Biochemist: What are the two sequences?

Structural biologist: The target is a bacterial EthD domain-containing protein: MIKLIMCLHRRADITREAFQDYWQNSHGPFFMKNAAVMRTQKYVQSHTLSSPLNESMRQSRSMAEEFDGVAEVWFESENDLMEAMGSTEMAELGPKLIEDENNFIDHSRSCAFLVEEIEF

The binder is a nanobody, which starts as: QVQLVESGGRLVQTGGSLRLSCAASGDLSSIDLLGWFRQAPGKEREFVAAISVRSGRTYYADSVAGRFTISRDNAKNTVALQMNSLKPEDTAIYYCAAMRIQSPLVATIYWGQGTQVTVSS

Numbering runs sequentially along each chain and follows no antibody scheme. All structures and outcomes here are predictions from a model, and none is an experimental measurement.

Biochemist: Where does the nanobody sit?

Structural biologist: Its CDR3 residues P104, L105 and V106 reach into a hydrophobic pocket, lined by target L4, M6, F75 and A112 from strands and F31, G94, L97 and I98 from helices. Target E101 is nearby. The binder's L33 in CDR1, M99 and I109 in CDR3, and framework F37 and F47 cover a helical stretch running from target N79 to G86.

Biochemist: What happens with I101->T and P104->T, both in the binder's CDR3?

Structural biologist: The variant is computed to be strongly unfavorable. In the starting design, I101 grazes target M85, and P104 rests against target L4, M6 and A112. With the threonines, the model cannot place the nanobody reliably. Polar hydroxyls may suit these greasy surfaces poorly, and losing proline may loosen the loop.

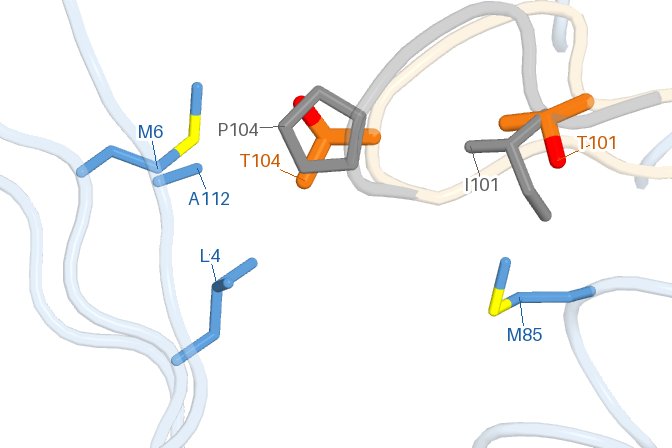
Binder I101->T and P104->T are shown near target L4, M6, M85 and A112, with old side chains gray, new ones orange and target residues blue. The close-ups each come from a single predicted structure, whose polar contacts are dashed; a bond that most other predictions lack is treated as absent in the text.

Biochemist: What about L105->Q with I109->V, in the same loop?

Structural biologist: That pair is computed to be favorable and becomes the working design. Binder L105 sat among target L4, F31, F75 and L97. Glutamine keeps F75, meets target A84 and forms a backbone-to-backbone hydrogen bond with target M85. The smaller V109 leaves target G86 and only brushes M85, while binder Y59 settles against target E78 and M82. The gain may come from this resettling, so I can't say the pocket prefers glutamine.

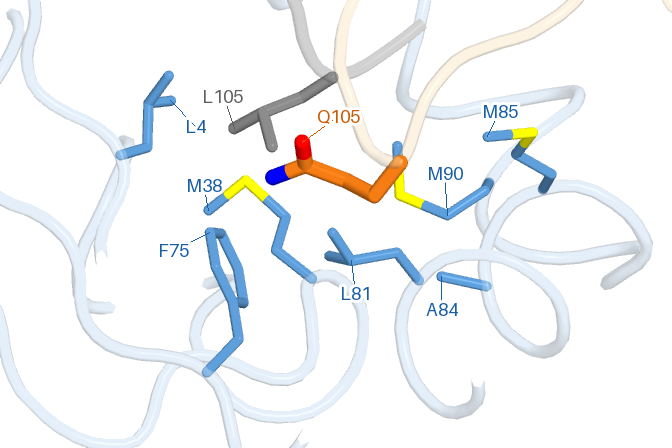
Binder L105->Q is shown with target L4, F75, A84 and M85.

Biochemist: How do I101->F and S103->T fare on that background?

Structural biologist: They are computed to be unfavorable. Binder F101 lies against target M85 as isoleucine did, and T103 makes only glancing contact with target M85, I98 and E101, where serine skimmed M85. Binder P104 loses target L81 and L114 but gains A112, and binder V106 loses target M90. The extra bulk may shift the loop's tip.

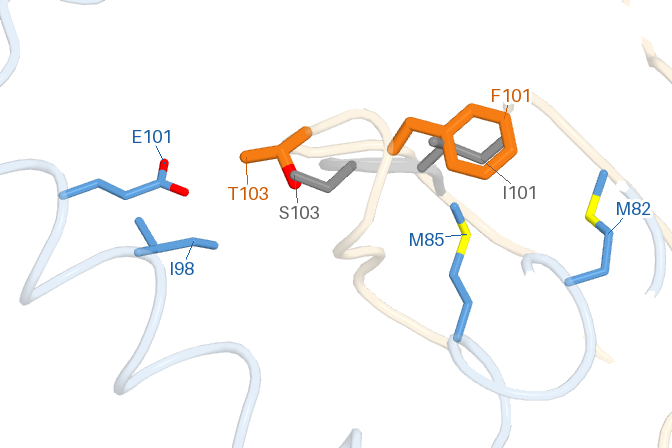
Binder I101->F and S103->T are shown with target M85, I98 and E101.

Biochemist: And Y59->D in CDR2, together with Q105->N?

Structural biologist: This variant is computed to be neutral, so the working design stands. Binder D59 gives up tyrosine's packing on target E78 and M82 and puts a negative charge near E78, which also loses its salt bridge to binder R57. The shorter N105 touches the pocket only lightly. New contacts from binder F37 and M99 to target M82 may compensate.

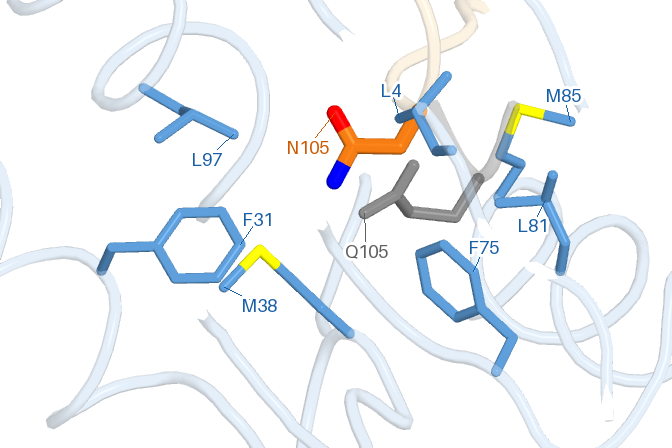
Binder Q105->N is shown with target L4, F31, F75, M85 and L97.

Biochemist: What do I101->K and V106->L give?

Structural biologist: A strongly unfavorable computed result. Binder I101 had been lying on target M85, and V106 on target M90 and G94, but the variant has no dependable docked position. A charge beside methionine, or a longer side chain facing the helix at G94, could be responsible.

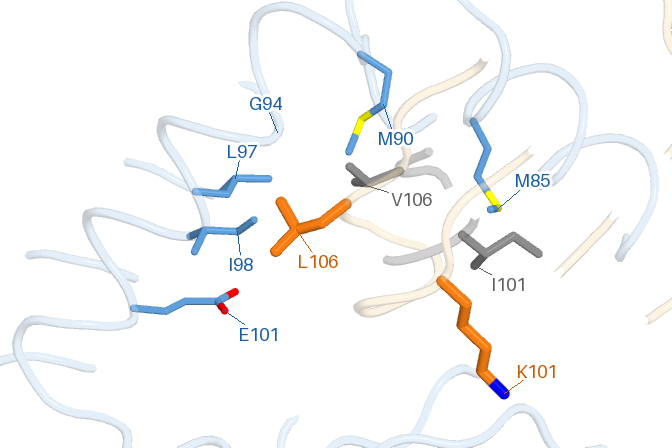
Binder I101->K and V106->L are shown with target M85, M90, G94 and I98.

Biochemist: Suppose V106->L is paired with I101->W.

Structural biologist: That is also computed to be very unfavorable. The model again fails to settle on a complex, so there are no new contacts to compare. Tryptophan is uncharged, so charge at binder position 101 cannot explain both results. Both variants enlarge the two side chains, which suggests crowding.

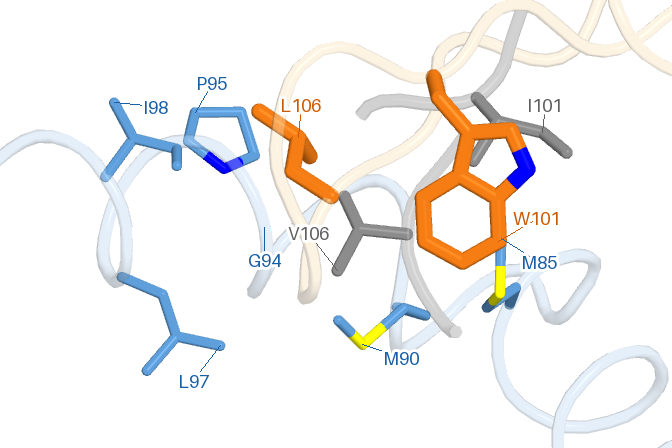
Binder I101->W and V106->L are shown with target M85, M90, G94 and L97.

Biochemist: What comes of Q105->G with A107->M, also in CDR3?

Structural biologist: The change is computed to be unfavorable by a wide margin. Binder Q105 had contacted target F75 and A84, and A107 lay against target M85; now the placement is too uncertain to interpret. Glycine probably leaves the pocket empty and the loop more flexible, while methionine may need more room than alanine's spot offers.

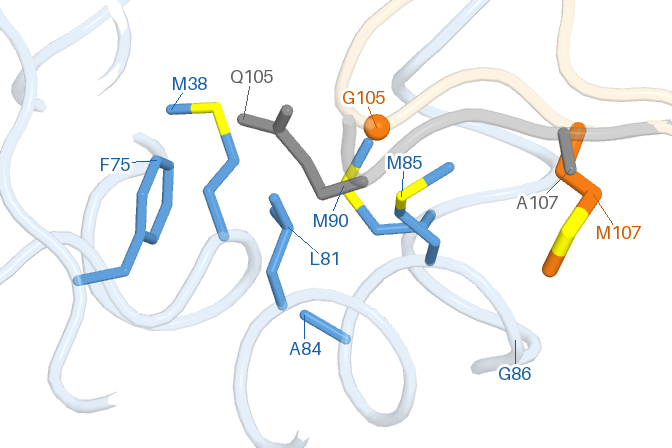
Binder Q105->G and A107->M are shown with target F75, A84 and M85.

Biochemist: How about V106->L with A107->Y?

Structural biologist: Together they are computed to be unfavorable. Binder L106 moves off target M90 and G94 and onto I98. Y107 keeps alanine's contact with target M85, adds M90 and hydrogen bonds to the backbone of target A84. However, binder Q105 trades target F75 for L97, and P104 loses target L114, so the larger residues may displace their neighbors. Since this complex does dock, L106 does not always abolish the predicted fit.

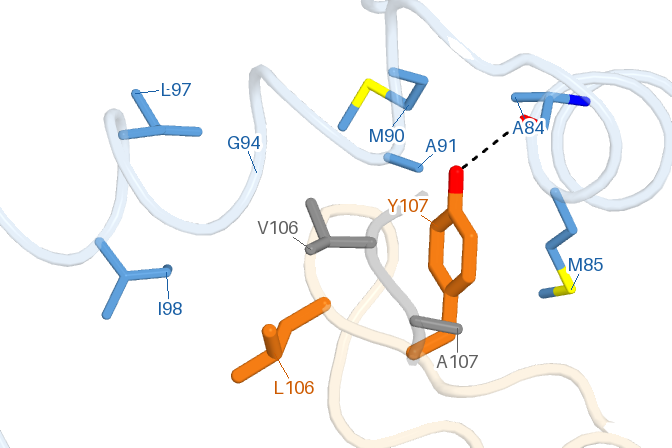
Binder V106->L and A107->Y are shown with target A84, M85, M90, G94 and I98.

Biochemist: What is the effect of M99->F and Q105->L in CDR3?

Structural biologist: This variant is computed to be favorable, and it takes over as the working design, still carrying V109. Binder M99 hardly reached target M85, whereas F99 covers both M82 and M85. Aromatic rings generally pair well with methionine. The restored L105 returns to target L4, F31, F75 and L97, a natural setting for leucine. Binder E44 also gains a salt bridge to target R39, while R57 loses its bridge to target E78. Either substitution, or both, could account for the gain.

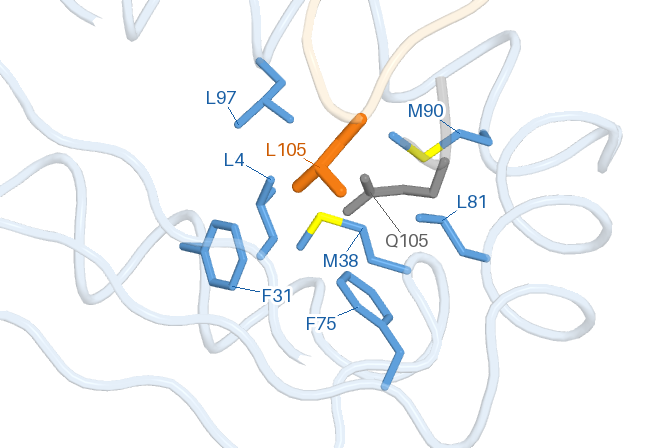
Binder Q105->L is shown with target L4, F31, F75 and L97.

Biochemist: Then Y59->L in CDR2 with R100->D in CDR3?

Structural biologist: The pair is computed to be favorable, and both substitutions join the working design. Binder Y59 no longer had a stable contact, while L59 leans on target E78, presumably on the nonpolar part of its side chain. Binder I101 also regains target M85. Neither arginine nor aspartate at position 100 touches the target consistently, so contacts don't explain any part it plays.

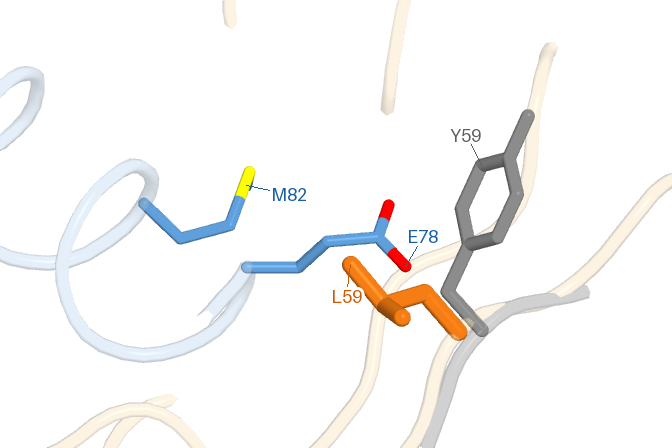
Binder Y59->L is shown with target E78 and M82.

Biochemist: What does L33->M in CDR1 do alongside S103->R?

Structural biologist: The computed effect is unfavorable. Binder M33 meets target M82 just as leucine did. R103 keeps serine's contact with target I98, adds L97 and forms a salt bridge with target E101. But binder I101 loses target M85, Q102 loses target I98, and F37 loses target E83. Accommodating arginine may cost more than the bridge returns, though methionine could share the blame.

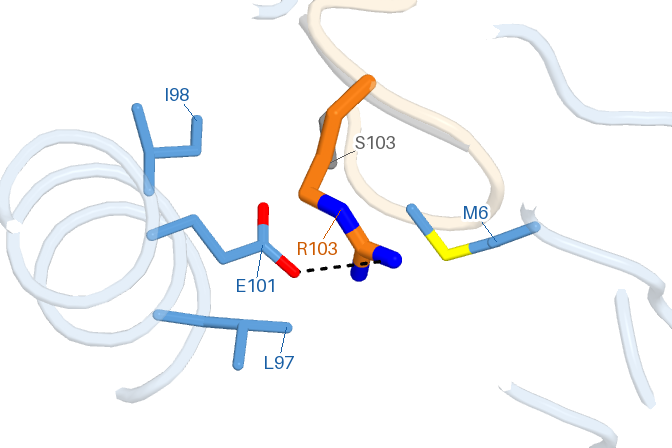
Binder S103->R is shown with target L97, I98 and E101.

Biochemist: And P104->D with L105->Y?

Structural biologist: That variant is computed to be unfavorable. Binder D104 keeps proline's contacts with target L4 and A112 and adds M6, but it brings a carboxylate into nonpolar surroundings near the negative target E101. Y105 hydrogen bonds to that glutamate and retains target F31 and L97, exchanging L4 and F75 for M6 and M38. The hydrogen bond probably fails to offset the misplaced charge and altered packing.

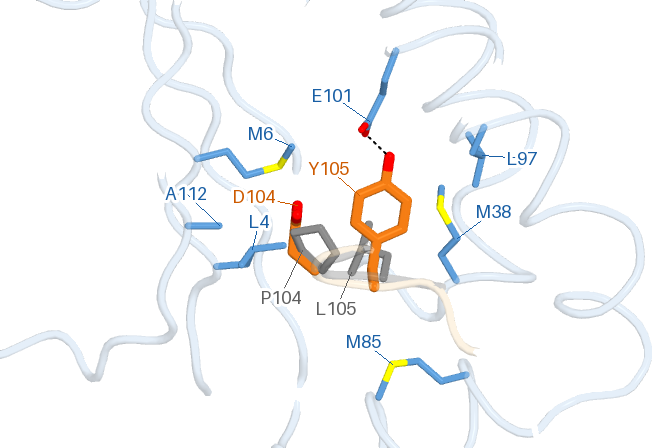
Binder P104->D and L105->Y are shown with target L4, M6, M38, L97, E101 and A112.

Biochemist: Where do L59->T and F99->L leave things?

Structural biologist: They are computed to be unfavorable. Binder T59 scarcely reaches target E78, where leucine rested, and L99 only grazes target M82, where phenylalanine spanned M82 and M85. Both side chains shrink, and the thinner coverage of this helix is a likely cause.

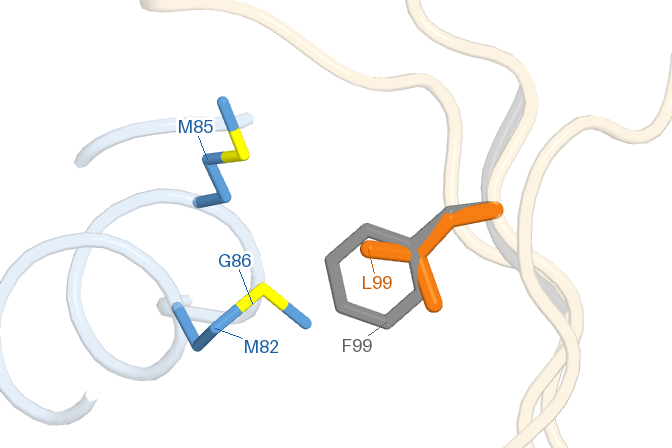
Binder F99->L is shown with target M82, M85 and G86.

Biochemist: What happens with S103->N and V106->E?

Structural biologist: The outcome is computed to be heavily unfavorable. Binder N103 leaves target I98 for faint contact with L4 and M6, and binder Q102 loses I98 too. E106 still touches I98 but loses target G94 and sits near target E101. Charge repulsion in a spot that held a small hydrophobic residue plausibly contributes.

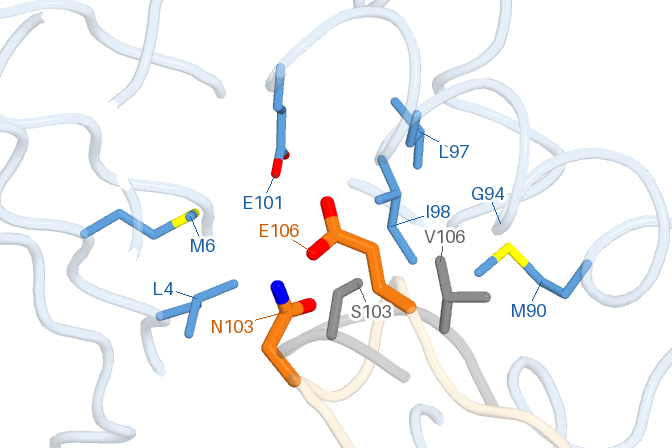
Binder S103->N and V106->E are shown with target L4, M6, G94, I98 and E101.

Biochemist: And V106->T with A107->Y?

Structural biologist: This combination is computed to be strongly unfavorable. Binder T106 keeps valine's contacts with target G94 and I98 and adds L97. Where alanine skimmed target M85, Y107 lies against M85, M90 and A91 and hydrogen bonds to the backbones of M85 and A91. Binder F99 loses target M82, and F37 shifts from target E83 to G86. Contacts alone hardly explain so large a drop, but threonine may bury a hydroxyl while tyrosine nudges the nanobody out of place.

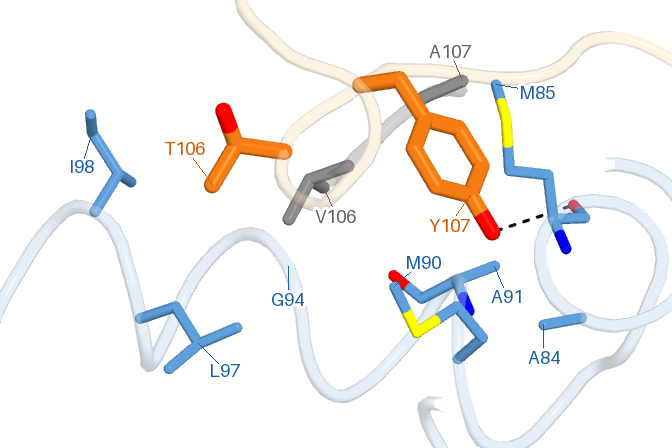
Binder V106->T and A107->Y are shown with target M85, M90, A91, G94 and I98.

Biochemist: Which design comes out best overall?

Structural biologist: The working design with Y59->L, M99->F, R100->D and I109->V, and with L105 restored. It is computed to be far more favorable than the start, and its interface is predicted with confidence. Its sequence is: QVQLVESGGRLVQTGGSLRLSCAASGDLSSIDLLGWFRQAPGKEREFVAAISVRSGRTLYADSVAGRFTISRDNAKNTVALQMNSLKPEDTAIYYCAAFDIQSPLVATVYWGQGTQVTVSS

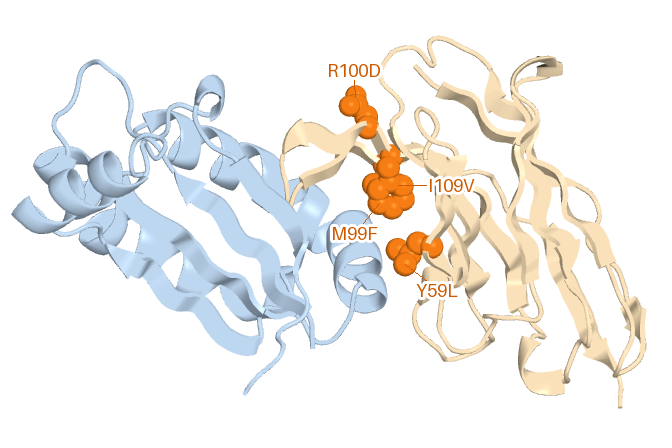
The final complex is shown with the target pale blue, the binder pale orange and the side chains that differ from the start as orange spheres.

Biochemist: So what does this target want from a binder?

Structural biologist: Substitutions came in pairs, so single-position preferences are inferences. The predictions favor a compact, nonpolar CDR3 tip: P104 against target L4 and A112, L105 among target L4, F31, F75 and L97, and V106 against target G94 and I98. Position 105 has some latitude, since glutamine and asparagine were tolerated, whereas every variant replacing V106 or I101 lost ground.

Along the helix, the predictions favor broad hydrophobic cover: binder F99 across target M82 and M85, I101 on M85, L59 on target E78, and L33, F37 and F47 around M82. Binder positions 103 and 107 seem best kept small.

They disfavor extra bulk at binder positions 101, 103, 106 and 107, glycine at 105, and acidic side chains at 104 or 106, near target E101. A new hydrogen bond or salt bridge does not appear to pay when it disturbs the surrounding hydrophobic fit.